Scientist: The target is a DUF465 domain-containing protein from Acidobacteriota: MPDAQDLKEQLLRTDAEYRELYNLHHELDEQIRSMSTNPHLSEGEQLEEIRLKKRKLQLKDRMEDIVRRFAAPPPSGPAQDMAHA

The starting minibinder is: SEIEELRKEVEELLKEGKKDQAIWALAEFVLEELLKSKNIEAFRQFRKIVDDLMGGKDEKKYLREFYDFVKENFGEENKEAKDLLLEFLEEQLQ

Computed backbone of the complex, before any changes:
């Protein structure tokens, strides 16, 4: 299997879920950066910034899970997922 | 309830090895509670702890500060959440 970076590039071209997560992660990153440069955020806006950072982490972990699934052999346990082919 | 949902979320994330997401869920909950109670000074104190945790250095130090903060700022009104927060943070501090 190719490196993780090569898998990410392949997934961007071929996997709609991965591409959607990548775009959302990028949009969240832009939004967070915009908020981080504002010294006048209210406490409610500061909480929203933390929620966005949490969401960004969730997206990153989902994207990494997808990469690992493409790179890994099937587990040796239950065979149900192997029936997909 | 909200606290039961938080407990399930944190337990599932920890079982999946997603400690950072679990810490973030707990931090979000604490900030929400402080905002609801309008304890702005505590909100600002805790936000600094969260920012330091997100920096990725001295994690044990900042987890201890998180733990101490919860002990001092949560009481009987949030006992289930307090117990969950302290249990998780104590586990990570070992």
């Amino acid at each position: 299997m190719p490196d993780a970076q090569d898998l990410k590039e392949q997934l961007l071209r071929t996997d709609a879920e991965y591409r959607e997560l990548y775009n959302l992660h990028h949009e969240l990153d832009e939004q967070i950066r915009s908020m981080s440069t504002n010294p006048h955020l209210s406490e409610g806006e500061q909480l929203e910034e933390i929620r966005l950072k949490k969401r960004k982490l969730q997206l990153k972990d989902r994207m990494e899970d997808i990469v690992r699934r493409f790179a890994a052999p099937p587990p040796s346990g239950p065979a149900q997922d192997m029936a997909h082919a | 309830s909200e606290i039961e949902e938080l407990r399930k979320e944190v337990e599932e994330l920890l079982k999946e090895g997603k400690k950072d997401q679990a810490i973030w869920a707990l931090a979000e909950f604490v900030l929400e509670e402080l905002l609801k109670s309008k304890n702005i000074e505590a909100f600002r104190q805790f936000r600094k702890i969260v920012d330091d945790l997100m920096g990725g250095k001295d994690e044990k130090k900042y987890l201890r500060e998180f733990y101490d903060f919860v002990k001092e700022n949560f009481g009987e009104e949030n006992k289930e959440a307090k117990d969950l927060l302290l249990e998780f943070l104590e586990e990570q501090l070992q």

All structures and outcomes here are computed predictions, not assay measurements.

Binder L31 rests against target L47 and I50, and binder L35 against target E43. Does binding drop with L31I and L35Q?

Colleague: Yes, predicted binding drops, so the starting design remains the current lead. No reliable pose emerges. Reshaping one leucine and making the other polar may spoil packing, but their effects can't be separated.

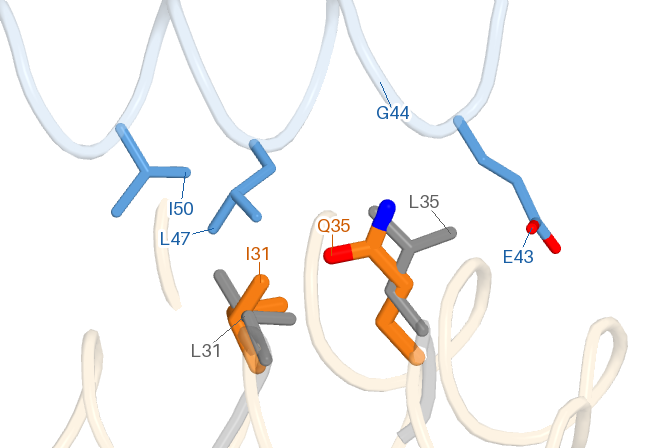
L31I and L35Q near target E43, G44, L47 and I50, with old side chains gray, new ones orange and target residues blue. Dashes in these pictures mark polar contacts in a single prediction; the description keeps to bonds found in a majority of the models.

Scientist: Binder R47, in helix 3, pairs with target E49 and touches I50, but lies near the target's positive K53. Could R47I tighten the hold?

Colleague: No, the predicted hold is far looser, with no dependable pose. The salt bridge probably outweighs any repulsion.

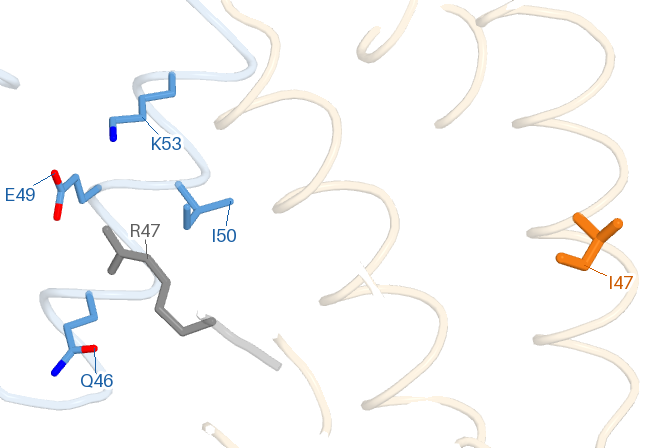
R47I overlaid on the earlier pose, with target Q46, E49, I50 and K53.

Scientist: In helix 2, binder A25 grazes target K54, while L35 meets target E43. Does A25S with L35K enhance binding?

Colleague: Yes, it enhances predicted binding and becomes the current lead. S25 hydrogen-bonds to target K54 and K35 contacts target G44, although binder R44 loses its salt bridge to target E43. The hydrogen bond may help, but neither substitution is isolated.

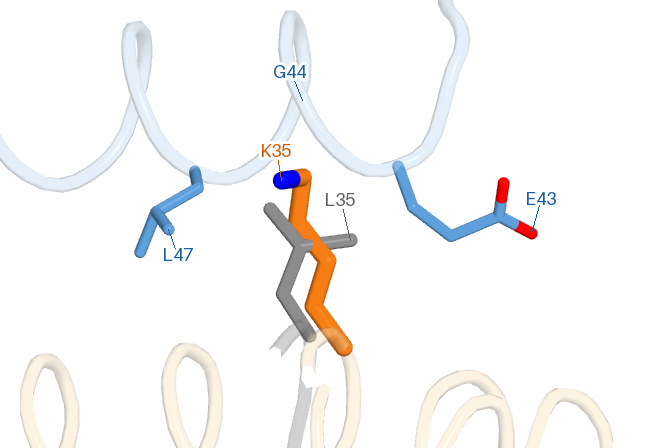
L35K beside target E43, G44 and L47.

Scientist: Binder W24 lies against target K53, K54 and L57. Would W24Y bind better or worse than the current lead?

Colleague: Far worse, by prediction. Without a trustworthy pose, contacts can't explain why.

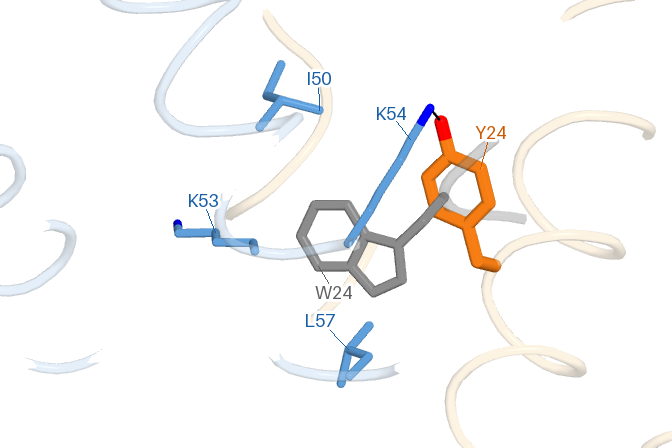
W24Y beside target I50, K53, K54 and L57.

Scientist: Binder Q21 touches target L57 and Q58 and hydrogen-bonds to D61; binder L31 covers target L47 and I50. How is binding affected by Q21E with L31E?

Colleague: Very negatively in the prediction, and the placement is uncertain. One new carboxylate would face an aspartate and the other a hydrophobic patch, so either could be responsible.

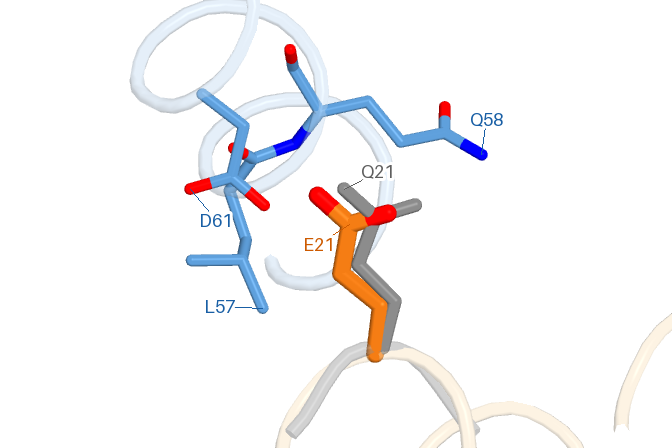
Q21E overlaid on the earlier pose, with target L57, Q58 and D61.

Scientist: Binder E28 leans on target R51 and forms salt bridges with it and K54. Will E28D engage the target more strongly?

Colleague: No, predicted engagement is much weaker, with no settled pose. Aspartate keeps the charge but is a carbon shorter, so reach probably matters.

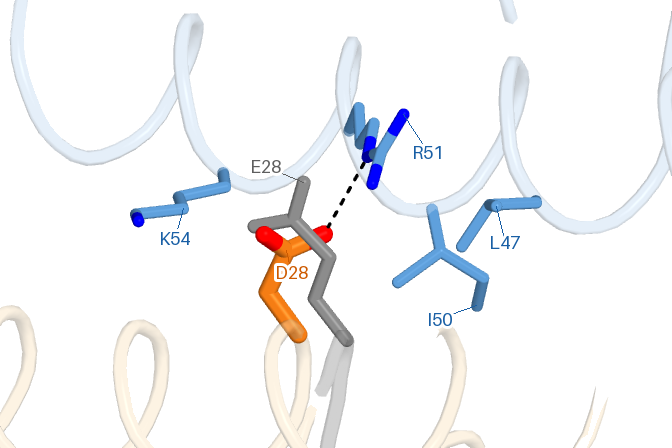
E28D beside target L47, I50, R51 and K54.

Scientist: W24I replaces the binder ring lying along target K53, K54 and L57. Does binding drop?

Colleague: Yes, predicted binding drops sharply, and the pose is unresolved. A short, branched side chain probably can't cover the same surface as a broad ring.

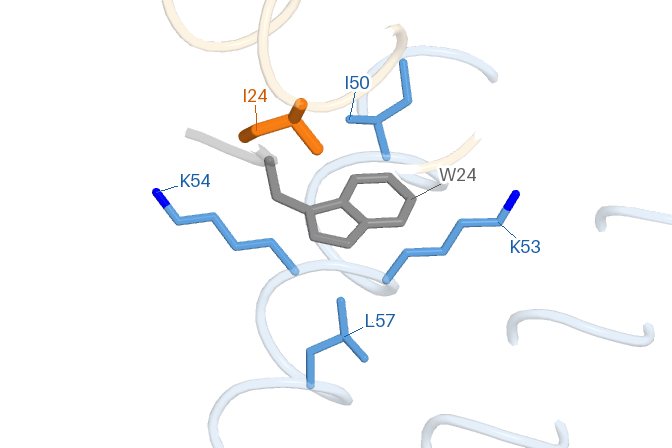
W24I beside target I50, K53, K54 and L57.

Scientist: Could E28A, at the binder glutamate bridging target R51 and K54, give a tighter hold?

Colleague: No, a far looser hold is predicted, without a reliable pose. Alanine offers neither charge nor reach, which presumably costs both salt bridges.

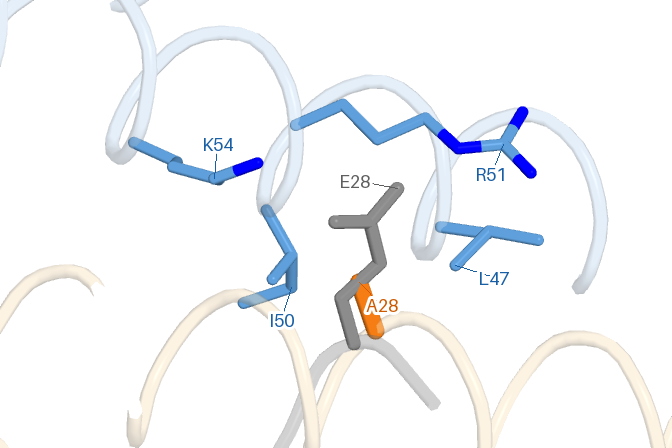
E28A beside target L47, I50, R51 and K54.

Scientist: Binder D20, early in helix 2, only brushes target L57. Does D20T enhance binding?

Colleague: Yes, modelled binding improves, making this mutant the current lead. T20 now packs against target L57, and its methyl group likely suits leucine better than a carboxylate does.

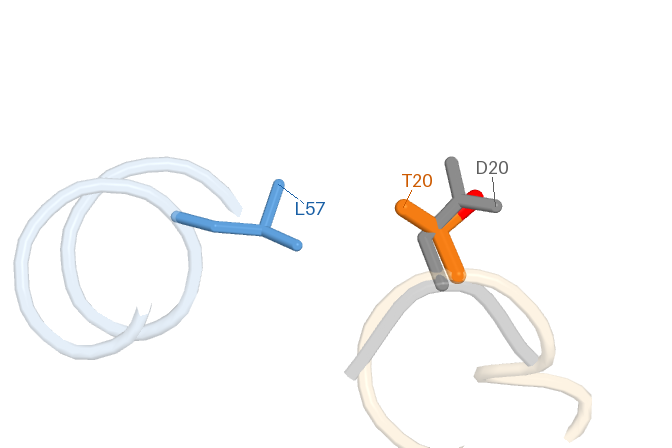
D20T beside target L57.

Scientist: Binder S25 hydrogen-bonds to target K54, and binder E28 pairs with target R51 and K54. Would S25A with E28D bind better or worse?

Colleague: Far worse is the prediction, with no clear pose. E28D was already damaging alone, so this says little about the serine.

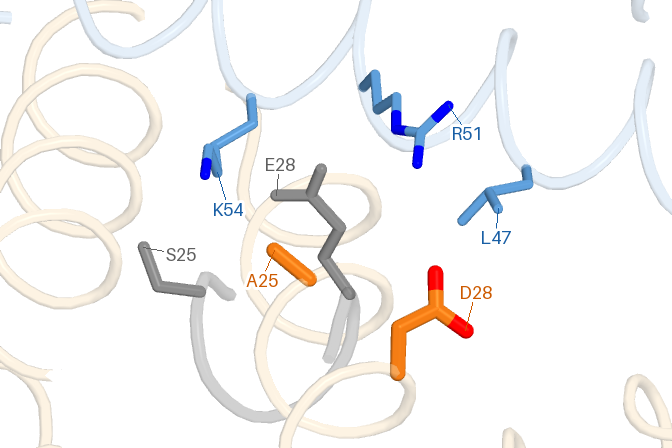
S25A and E28D overlaid on the earlier pose, with target L47, R51 and K54.

Scientist: Binder L31 contacts target L47 and I50. Binder R47 bonds with target Q46 and E49, touches I50 and sits near K53. How do L31M and R47K affect binding?

Colleague: Negatively, as modelled. K47 keeps the bridge to target E49, but M31 only skims target Q46, L47 and I50. Target K53 gains a salt bridge from binder D51 and loses contact with binder M54. Looser packing at 31 may be the cost, though the lysine could contribute.

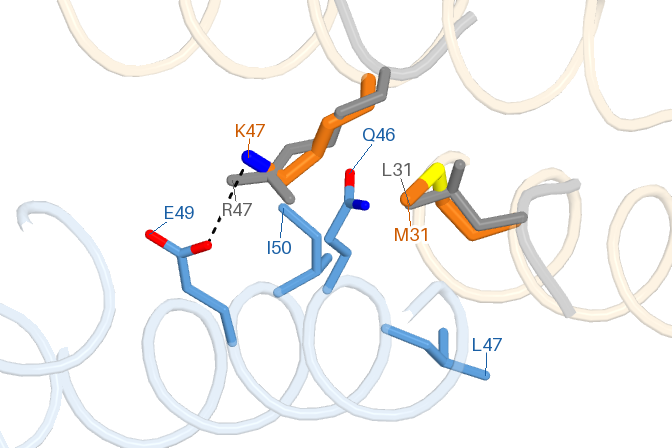
L31M and R47K beside target Q46, L47, E49 and I50.

Scientist: Binder W24 rests on target K53, K54 and L57, and binder K35 on target G44. Will W24Y with K35Y engage more strongly?

Colleague: Yes, stronger engagement is predicted, and this becomes the current lead. Y24 keeps the tryptophan's partners and adds target I50, while Y35 spans target E43, G44 and L47. Binder F43 picks up target L47, and binder R44 regains its bridge to target E43. W24Y alone fared badly, so its effect seems to depend on context, which now includes T20 and Y35.

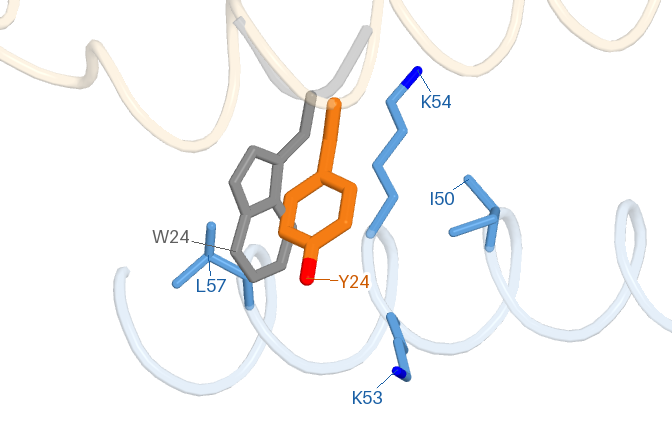
W24Y beside target I50, K53, K54 and L57.

Scientist: Binder Y24 contacts target I50, K53, K54 and L57. Does binding drop with Y24F?

Colleague: Yes, computed binding drops. F24 keeps only target K54 and L57, while binder M54 takes up target I50 and K53. The hydroxyl may help seat the ring, although no hydrogen bond from it appears.

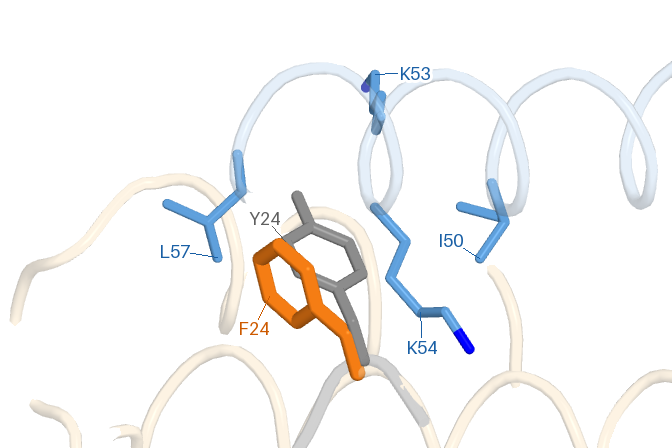
Y24F beside target I50, K53, K54 and L57.

Scientist: Binder E28 bridges target R51 and K54, and binder F43, in helix 3, lies against target E43, Q46 and L47. Could E28R with F43A tighten the hold?

Colleague: No, the expected hold is far looser, with no credible pose. Arginine would face positive charges and alanine would remove the ring's packing; either may be enough.

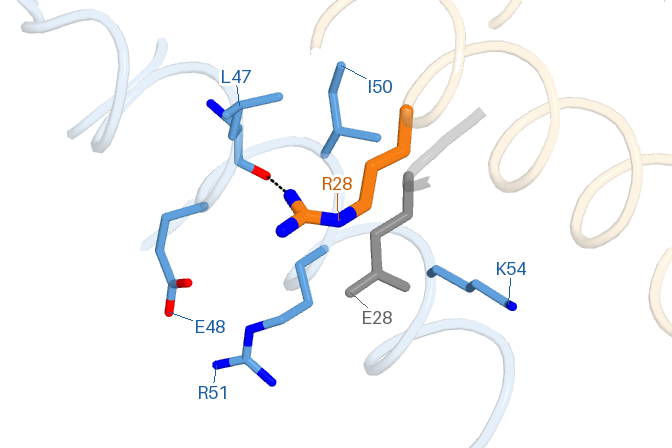
E28R beside target L47, E48, I50, R51 and K54.

Scientist: Binder E32 touches target L47 and pairs with R51. Does E32R enhance binding?

Colleague: No, it reduces predicted binding. R32 still touches target L47, but probably repels R51 where there was a salt bridge. Binder Y35 and F43 also lose contact with target L47.

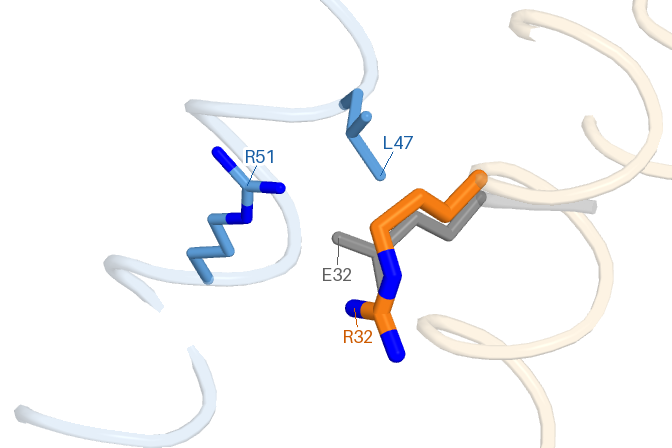
E32R beside target L47 and R51.

Scientist: Binder F43 covers target E43, Q46 and L47, and binder R44 pairs with that same glutamate. Would F43L with R44N bind better or worse?

Colleague: Far worse in the prediction, with no dependable placement. Losing the ring, the positive charge or both could explain it.

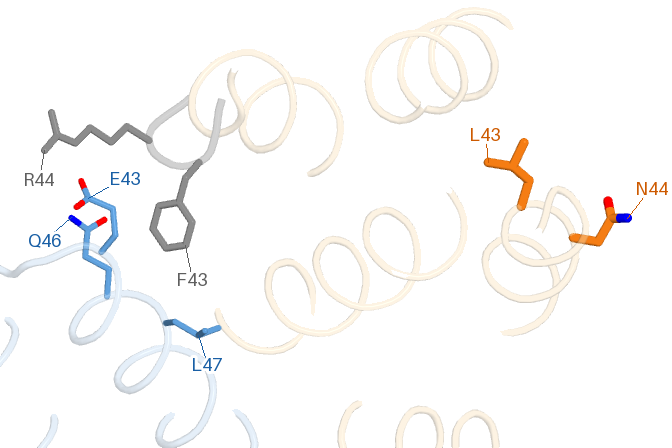
F43L and R44N overlaid on the earlier pose, with target E43, Q46 and L47.

Scientist: Binder L31 sits on target L47 and I50, and binder I40 on target E43. How is binding affected by L31Y with I40W?

Colleague: Very negatively, as computed. Both rings keep those partners, but binder F43 loses target L47. Binder R47 now packs against target Q46, yet loses its hydrogen bond to that backbone and its contact with target I50. The added bulk may displace neighbouring side chains.

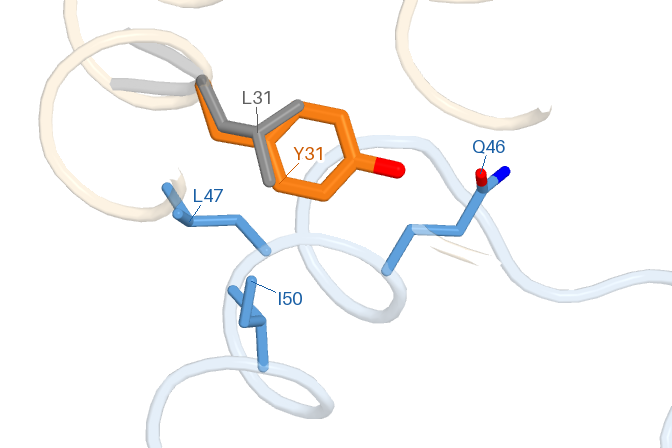
L31Y beside target Q46, L47 and I50.

Scientist: Which design is best overall?

Colleague: The mutant carrying D20T, W24Y, A25S and L35Y, predicted to bind far better than the start, with a confidently modelled interface: SEIEELRKEVEELLKEGKKTQAIYSLAEFVLEELYKSKNIEAFRQFRKIVDDLMGGKDEKKYLREFYDFVKENFGEENKEAKDLLLEFLEEQLQ

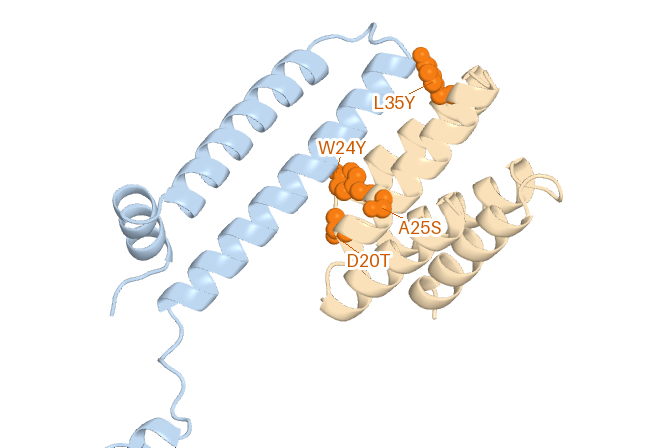
The final complex, with the target pale blue, the binder pale orange and side chains differing from the start as orange spheres.

Scientist: What does this target want from a binder?

Colleague: The predictions favor close packing along target L47, I50 and L57, bordered by complementary charges. On binder helix 2, that means full-length glutamate at 28 for target R51 and K54, glutamate at 32 for target R51, and threonine over aspartate at 20. They favor tyrosines at 24 and 35 together. Binder Q21, S25 and L31 also look suitable, though that evidence comes from paired substitutions.

On helix 3, they favor arginine at 47 facing target E49 and, less certainly, phenylalanine at 43 and arginine at 44 near target E43.

They disfavor shortening binder E28, placing positive charge opposite target R51, isoleucine at binder 24 or 47, and removing the hydroxyl from binder Y24. Every mutant that changes binder L31 also fares worse, so leucine is the safest choice there.